# Editing a minibinder against a Brassiceae reverse transcriptase zinc-binding domain-containing protein

Target sequence, possibly a single domain of the protein: MEVGVFNRQGQEKWRNYSSTFTTIALTDARWINNGKTQRSFSSSYVYHSLLPHTPKVPWYPLIWIKKGIPKHKTLAWLMLLNRSPTRDRLLSWGLQTDPLCLLCNRENESRNHLFFSCTYSASVWNHFSIRLGINSPSASWDDVAHSLLSQSGSRHRNYLSIVTWQATIYDLWWERNDRLHRGNHPSPDLTIKKISSAIKNRISENNPLASELIQLWFSLFPA

Starting binder: SKILEKLLSQIEEHRGFLAILFGPEMIEEIIKQLKKNKDEKQLEKIYKEIQEDADIFYFMAKNN

Co-folded model of the target and the binder:
Amino acid sequence: MEVGVFNRQGQEKWRNYSSTFTTIALTDARWINNGKTQRSFSSSYVYHSLLPHTPKVPWYPLIWIKKGIPKHKTLAWLMLLNRSPTRDRLLSWGLQTDPLCLLCNRENESRNHLFFSCTYSASVWNHFSIRLGINSPSASWDDVAHSLLSQSGSRHRNYLSIVTWQATIYDLWWERNDRLHRGNHPSPDLTIKKISSAIKNRISENNPLASELIQLWFSLFPA
Amino acid sequence: SKILEKLLSQIEEHRGFLAILFGPEMIEEIIKQLKKNKDEKQLEKIYKEIQEDADIFYFMAKNN
């Protein structure tokens, strides 16, 4: 089985990862709770066991949005838990690595930096957040998450805000990882186009509200 | 050591997931550095963190 690490046509990297990802997850799902193997999770139990401090931060709606993109939800949850392997976390494991952000090469990489104070990340996120009307006091992870939770817009706009936020995290992380292996560094504009395409495709697929969501999207992002 | 062997086995068991999260070249670099690491408490910490990450990943894959 070839994991899509090396894919000469970058457009297909995600399909390879996604297929392998789903297959491995389904066949390797062994979960130990209190030292005993269990055949299934309780979603409530996992939520509380892994995030004992989260009952005071109501971020649950940011992840468990209906009709979102599954791979985007998964990564966003790992990021909310601050468990992705950013360079600051790798250094905390005692690993020897360059501390600089792979996207901007100017500041140390952390979750707050990648999402979204990094100049590259900010270019991508500001394109979406300004048009979606997301006003955050700072570019920090917590402030952006809080702004998404406290939105007062329509239900459709709030849906688009959350799925776009998730997609932005995912594509920035994918680009950051790709830079470990490749010298080709696409501009923020290309990343914006990839995110926009993913959202358009998702809201067009098998969705009884597709026409309303598509109309709203194009009103915010005119082509 | 026993914890190192458990950790390397864990990485192989979850290589697909870890390649998505870390990238595969980084996995090989991590393996190289882990083999040189003699701090068993740190290796235990890494083992537990990877298992927690894998548990989250498989839970999400199962519920989507």
């Amino acid at each position: 089985m070839e994991v899509g690490v090396f894919n000469r046509q970058g457009q297909e990297k995600w399909r390879n990862y996604s297929s392998t990802f789903t297959t491995i997850a389904l066949t390797d799902a062994r979960w130990i709770n209190n030292g005993k193997t269990q055949r299934s999770f309780s979603s409530s139990y996992v939520y509380h066991s892994l995030l004992p401090h989260t009952p005071k931060v109501p971020w649950y709606p940011l992840i468990w949005i209906k009709k979102g993109i599954p791979k985007h939800k998964t990564l966003a949850w790992l990021m909310l838990l601050n468990r992705s392997p950013t360079r600051d976390r790798l250094l905390s494991w005692g690993l020897q690595t360059d501390p600089l952000c792979l996207l901007c090469n100017r500041e140390n990489e952390s979750r707050n930096h990648l999402f979204f104070s990094c100049t590259y990340s900010a270019s991508v996120w500001n394109h979406f957040s300004i048009r979606l009307g997301i006003n955050s006091p700072s570019a920090s992870w917590d402030d952006v998450a809080h702004s998404l939770l406290s939105q007062s817009g329509s239900r459709h706009r709030n849906y688009l805000s959350i799925v776009t936020w998730q997609a932005t995290i995912y594509d920035l992380w994918w680009e950051r990882n790709d830079r470990l292996h490749r010298g080709n560094h696409p501009s923020p504009d290309l990343t914006i186009k990839k995110i926009s395409s993913a959202i358009k495709n998702r809201i067009s697929e098998n969705n009884p509200l597709a026409s309303e969501l598509i109309q709203l999207w194009f009103s915010l992002f005119p082509a | 050591s026993k914890i190192l062997e458990k950790l390397l086995s864990q990485i192989e068991e979850h290589r697909g997931f870890l390649a998505i999260l870390f990238g595969p070249e980084m996995i090989e670099e991590i393996i190289k550095q882990l083999k040189k690491n003699k701090d068993e408490k740190q290796l235990e910490k890494i083992y537990k963190e990877i298992q927690e990450d894998a548990d989250i990943f498989y839970f999400m894959a199962k519920n989507n």

Nothing was measured in a laboratory; all structures and outcomes here are computed predictions.

## Step 1: Ile56Gln

In the binder's third helix, Ile56 lay against target Trp77, Leu78 and Leu81. With glutamine in its place, the design ranked far higher and became the template, the design on which further edits were made.

Gln56 kept the Leu81 contact and formed hydrogen bonds to target Tyr47 and Trp77. The binder shifted, bringing its Leu21 against target Leu78 and its Asn64 against target Lys73. Tyrosine and tryptophan carry polar groups on their rings, and an amide probably satisfied these as isoleucine could not.

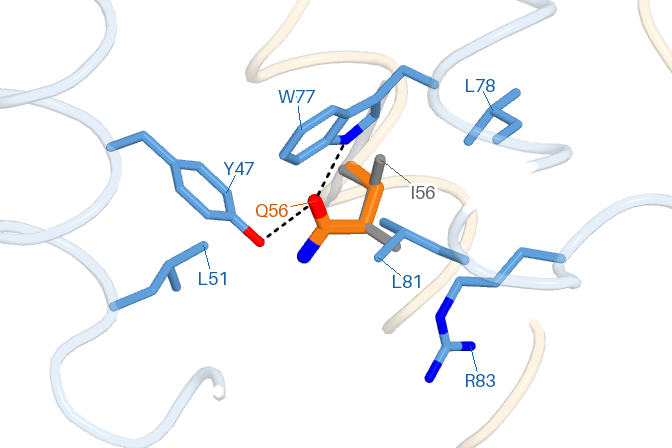
Ile56Gln, with the old side chain in gray, the new one in orange, and target residues including Tyr47, Trp77 and Leu81 in blue. Dashes in these pictures mark polar contacts in a single prediction; a bond that most other predictions lack is treated as absent in the text.

## Step 2: Leu21Met

Leu21, in the binder's first helix, touched target Leu78 and Pro85, while its backbone hydrogen-bonded to Trp173 and Asn177. Methionine here ranked higher and was carried forward.

Met21 preserved all of this and, in an adjusted pose, also reached target Leu75 and Ser84. Its longer, flexible side chain seemed to fit this largely nonpolar patch more fully than branched leucine.

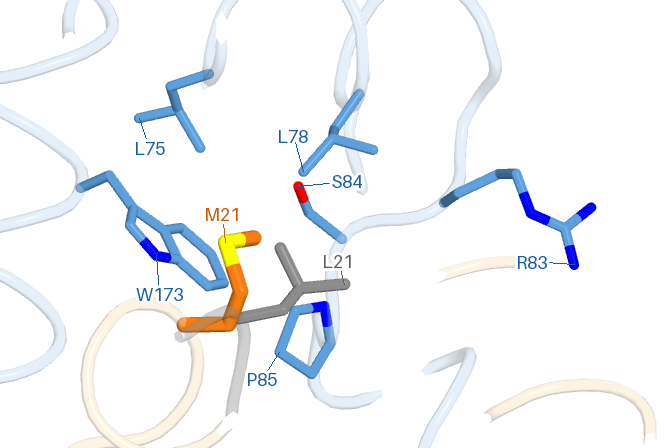
Leu21Met among target Leu75, Leu78, Ser84 and Pro85.

## Step 3: Leu34Phe

Phenylalanine replaced Leu34 of the binder's second helix, which only grazed target Leu95. The ranking hardly moved, and the template kept leucine.

The ring did settle against Leu95 as the binder shifted, but more contact with that side chain apparently added little.

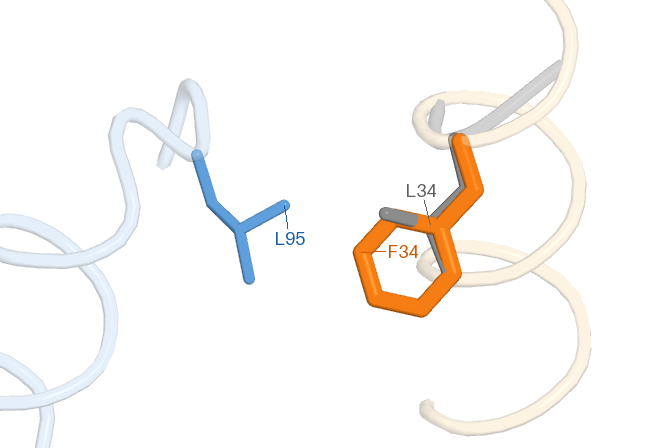
Leu34Phe beside target Leu95.

## Step 4: Asp55Phe

Binder Asp55, in the third helix, had no consistent partner on the target. Changing it to phenylalanine gave a design that ranked far lower, and the edit was dropped.

Phe55 found target Phe21, but the binder moved: its Met21 left target Leu75 and Ser84, and its Asn64 stopped packing against target Lys73. The new aromatic contact may have drawn the binder away from a better overall fit.

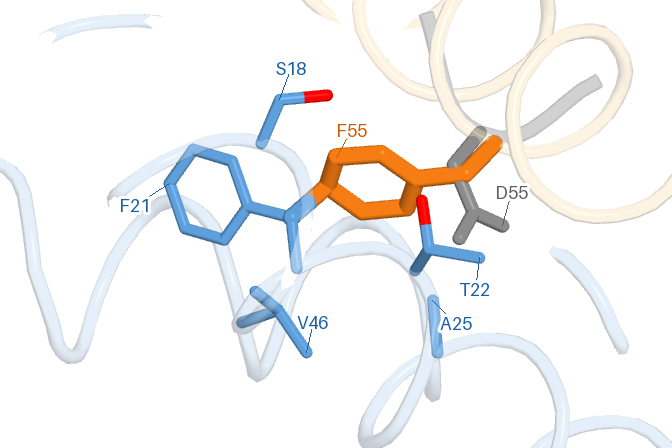
Asp55Phe with target Phe21, Thr22 and Ala25.

## Step 5: Glu25Asp/Ile50Val

These edits shortened binder Glu25, which rested on target His181, and binder Ile50, which rested on target Trp93. The pair ranked lower than the template and was discarded.

Both residues kept their partners. Asp25 even added a hydrogen bond to His181, and binder Ile20 reached target Trp14. The contacts did not explain the decline, and this step alone could not assign it to either edit.

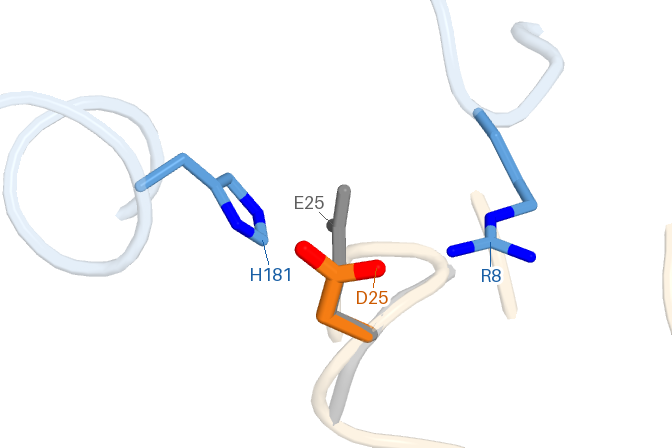
Glu25Asp with target Arg8 and His181.

## Step 6: Glu25Asp

Binder Glu25, next to target His181, was now shortened on its own. This design also ranked lower, so glutamate stayed.

Asp25 still touched His181 in a shifted pose, without the hydrogen bond. The edit was thus enough to cause a decline, for reasons the contacts left unclear. Whether Ile50Val was harmless remained unknown.

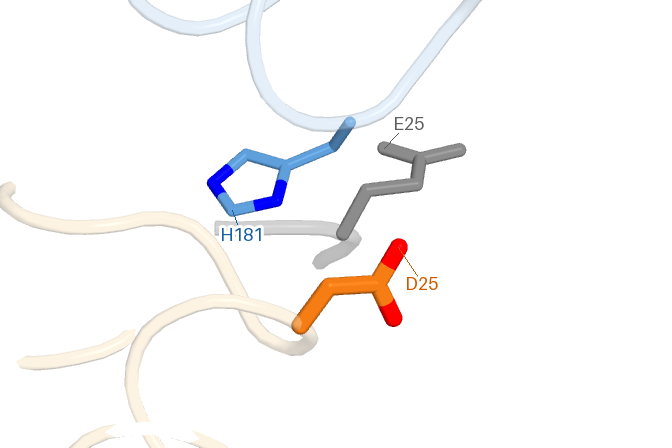
Glu25Asp beside target His181.

## Step 7: Glu25Lys/Met60Arg

Positive charges replaced binder Glu25, by target His181, and binder Met60, which nestled among target Trp64, Lys73, Thr74 and Trp77. The result ranked far lower and was set aside.

Lys25 stayed on His181, while Arg60 kept only the tryptophans. Nearby, binder Gln56 lost its hydrogen bond to target Trp77, and binder Phe59 and Asn63 came away from target Trp64. Arginine plausibly suited this aromatic patch poorly because Lys73 offered a like charge, although Lys25 may have shared the blame.

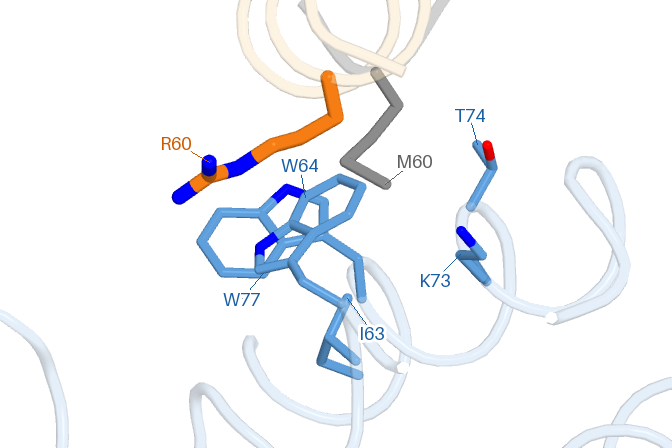
Met60Arg among target Trp64, Lys73, Thr74 and Trp77.

## Step 8: Glu25Tyr

An aromatic ring took the place of binder Glu25 at target His181. The design ranked lower, leaving the template unchanged.

Tyr25 touched target Leu180 as well as His181, and the pose changed. Wider contact did not bring a higher rank, and no lost interaction accounted for the drop.

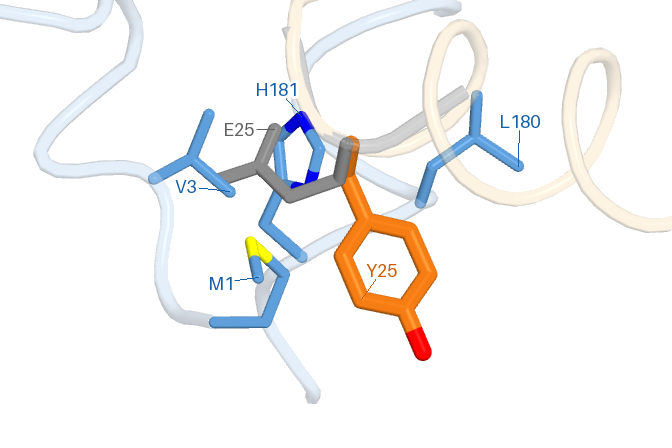
Glu25Tyr near target Leu180 and His181.

## Step 9: Gly23Leu

Gly23 sat in the loop between the binder's first and second helices, just brushing target Asn177. The leucine variant ranked far lower and was not kept.

It could not be placed reliably on the target, so its contacts were unknown. Glycine allows backbone angles that strain other residues, and the turn may have needed them; leucine might also have been too bulky.

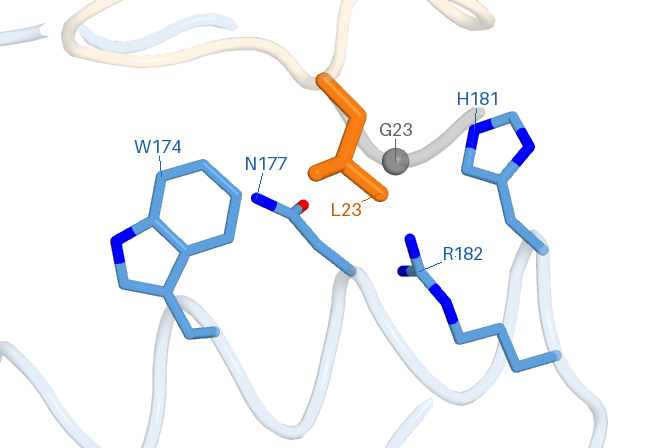
Gly23Leu with target Trp174, Asn177 and His181.

## Step 10: Ile20Trp/Glu25Pro

Binder Ile20, in only faint contact with target Asn177, became tryptophan, and Glu25, against target His181, became proline. Together they ranked higher, and both entered the template.

Trp20 spread over target Thr74, Leu75 and Tyr170, while Pro25 stayed on His181. In the new pose, binder Met26 met target Leu90, and binder Glu49 gained a backbone hydrogen bond with target Arg83. The large indole probably covered surface that isoleucine could not reach, and proline often suits the start of a helix. Neither edit was tested alone, so the credit belonged to the pair.

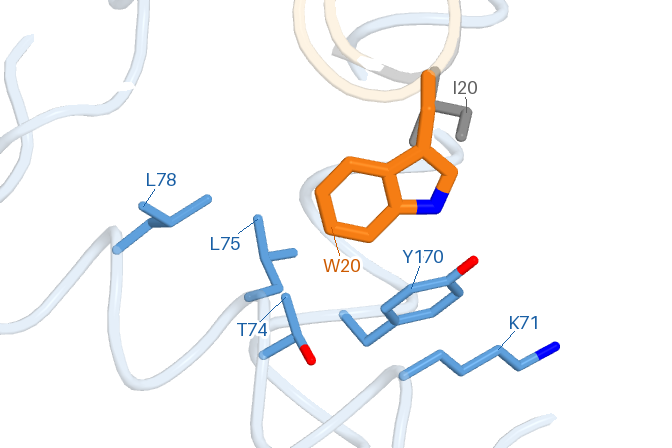
Ile20Trp with target Thr74, Leu75 and Tyr170.

## Step 11: Phe17Val/Glu49Ile

Valine replaced binder Phe17, which leaned on target Leu78. Isoleucine replaced binder Glu49, which had a salt bridge to target Arg89 and hydrogen bonds with Arg83 and Trp93. This combination ranked lower and went no further.

Val17 made no lasting contact, and Ile49 kept only packing against Trp93. Binder Met21 also lost target Leu75, Ser84 and Pro85. These losses likely outweighed the new contacts made by binder Phe22 and Phe59, though the two edits could not be separated.

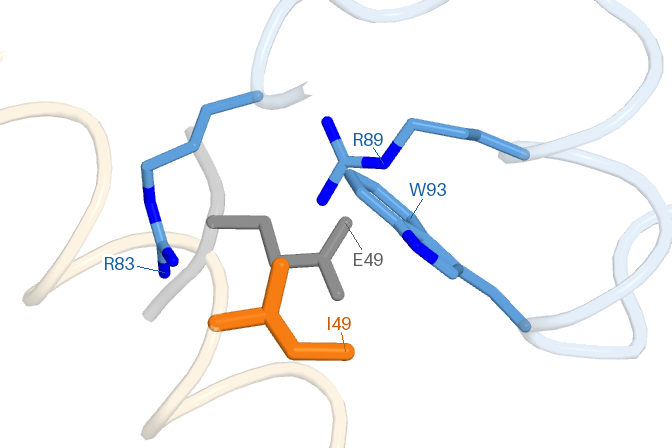
Glu49Ile with target Arg83, Arg89 and Trp93.

## Step 12: Gln51Tyr/Phe59Ser

In the binder's third helix, Gln51 had no regular target partner, whereas Phe59 lay against target Trp64 and Trp77. With tyrosine and serine in their respective places, the design ranked far lower, and the template stood.

No trustworthy pose emerged. Exchanging a large nonpolar ring for a small polar group was a plausible cause, but Tyr51 could not be ruled out.

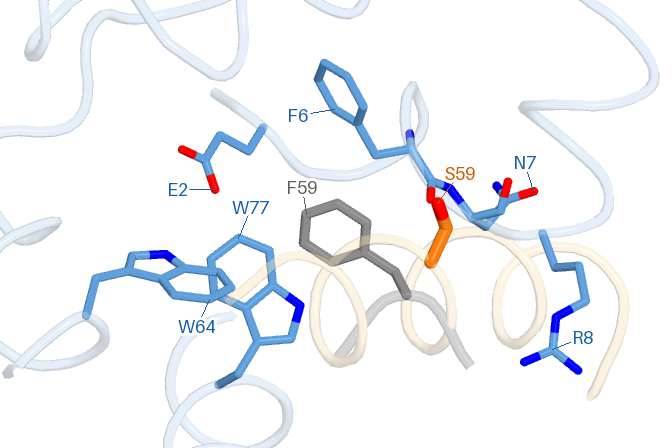
Phe59Ser laid onto the template's pose, with target Trp64 and Trp77.

## Step 13: Phe59Val

This time only binder Phe59, the neighbor of target Trp64 and Trp77, was changed. Valine ranked far lower and was rejected.

Val59 touched target Phe21 instead. The displaced binder lost the hydrogen bonds from its Glu49 to target Arg83 and from its Asn64 to target Pro70. Being nonpolar was evidently not enough: valine may have been too short, and its branching next to the backbone is unfavorable in helices.

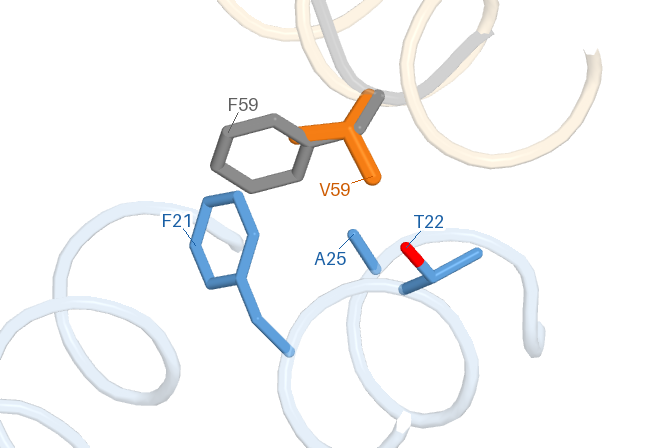
Phe59Val with target Phe21, Thr22 and Ala25.

## Step 14: Pro25His

Histidine replaced binder Pro25 beside target His181. The two designs ranked about level, so proline remained.

His25 touched the same residue despite a change in pose. This suggested that proline's rigid ring was not essential here.

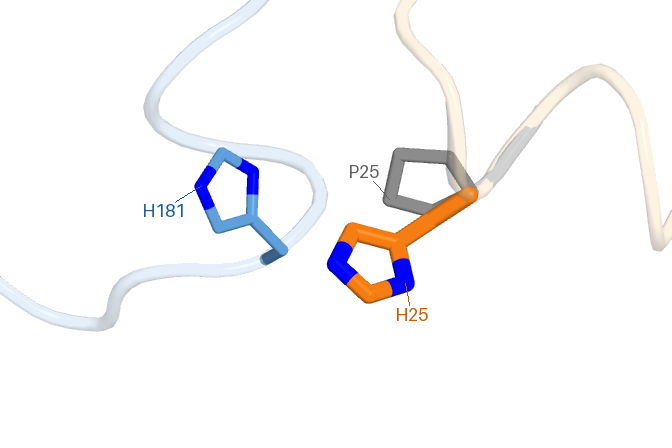
Pro25His beside target His181.

## Step 15: Gln42Met/Asn63Met

Two amides in the binder's third helix became methionines. Gln42 had touched target Trp93 and hydrogen-bonded to the backbone of Ser92 and Trp93; Asn63 had touched target Trp64. The design ranked higher and became the template.

Met42 lay along target Trp93, Gly94 and Leu95, and Met63 stayed on Trp64. Binder Ile46 gained target Leu95, and binder Phe57 gained target Phe6. Meanwhile, binder Glu52 lost its salt bridge to target Arg83, and binder Asn64 lost hydrogen bonds to target Pro70 and Lys73. Added nonpolar packing seemed to outweigh the polar losses, although each methionine's share was unknown.

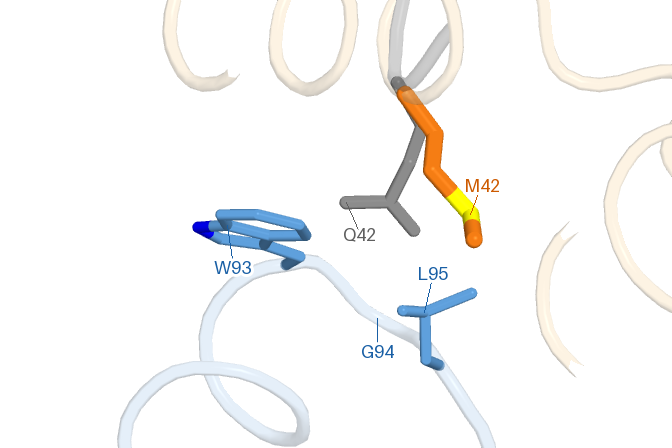
Gln42Met with target Trp93, Gly94 and Leu95.

## Step 16: Ile46Val/Asp53Ala

These edits trimmed binder Ile46, which touched target Trp93 and Leu95, and binder Asp53, which formed salt bridges with target Arg83 and Arg89. The rank was essentially unchanged, and neither edit was adopted.

Val46 kept both partners, but Ala53 only skimmed target Leu78 and Arg83, and binder Lys45, Glu49 and Ile50 lost contacts too. The salt bridges may have been worth less than they looked, since pairing charges means giving up favorable interactions with water.

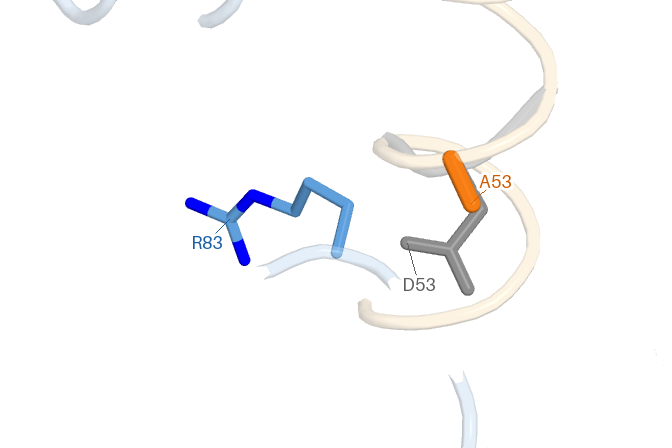
Asp53Ala beside target Arg83.

## Step 17: Phe59Leu

Binder Phe59, by now touching target Val46, Trp64 and Trp77, became leucine. The variant ranked alongside the template, which kept phenylalanine.

Leu59 rested on target Leu50 instead, and binder Met63 reached target Tyr47. An aromatic ring therefore appeared dispensable. Leucine's greater length and better fit to a helix might explain its contrast with valine, though the two were tried on different templates.

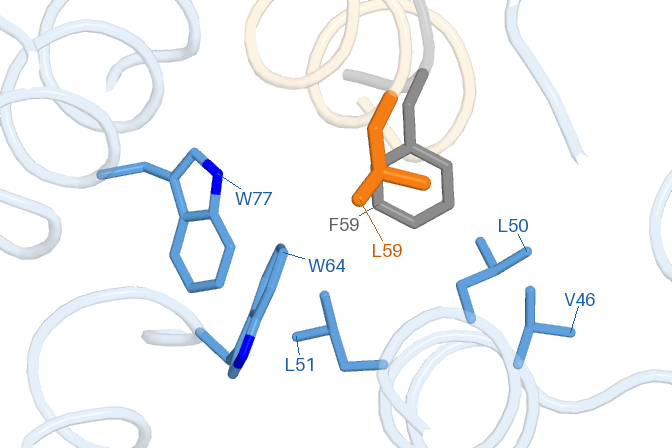
Phe59Leu among target Val46, Leu50, Trp64 and Trp77.

## Step 18: Arg15Glu/Phe17Tyr

Binder Arg15, which lay against the like-charged target Arg8, became glutamate, and binder Phe17, on target Leu78, became tyrosine. The design ranked about the same, and the template was retained.

Glu15 found no stable partner, and Tyr17 made only glancing contact with target Leu78 and Arg83. Binder Glu52 regained its salt bridge to Arg83, while binder Trp20 lost a hydrogen bond to target Tyr170. Any relief of repulsion may have been offset by such losses.

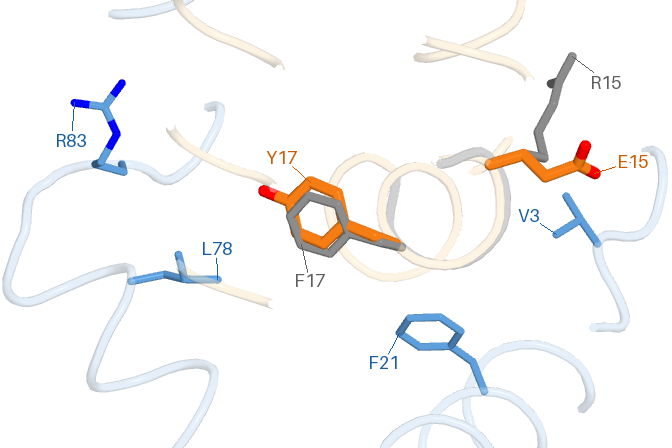
Arg15Glu/Phe17Tyr with target Val3, Phe21, Leu78 and Arg83.

## The final design

The best design was the template from step 15, carrying Ile20Trp/Leu21Met/Glu25Pro/Gln42Met/Ile56Gln/Asn63Met. It ranked far higher than the starting binder, and its interface was predicted with confidence.

Final binder: SKILEKLLSQIEEHRGFLAWMFGPPMIEEIIKQLKKNKDEKMLEKIYKEIQEDADQFYFMAKMN

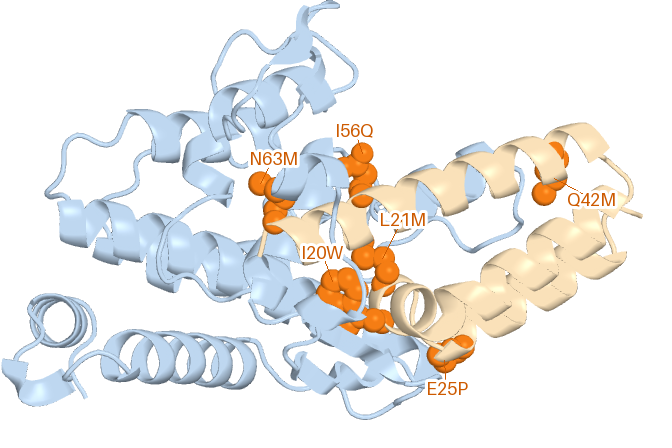
The final complex, with the target in pale blue, the binder in pale orange, and side chains that differ from the start as orange spheres.

## What this target wants from a binder

The predictions favored broad nonpolar packing with a few well-placed polar groups. The clearest evidence came from single edits: glutamine at binder position 56, hydrogen-bonded to target Trp77, and methionine at 21, reaching across target Leu75, Leu78, Ser84 and Pro85. Paired edits supported tryptophan at 20 with proline at 25, and methionines at 42 and 63.

Binder Phe22, Met26, Ile30, Ile46 and Ile50 covered the target's Leu90, Trp93 and Leu95 patch. Near target Trp64 and Trp77, the predictions favored a sizeable nonpolar residue at binder position 59, either phenylalanine or leucine, and probably methionine at 60. Of the binder acids facing target Arg83 and Arg89, Glu49 looked more worth keeping than Asp53, though each was changed only in a pair.

The predictions argued against leucine at the binder's Gly23 turn, phenylalanine at 55, small residues at 59, aspartate or tyrosine at 25, and positive charges at 25 and 60 together. An added contact was favored only when the rest of the interface still fitted well.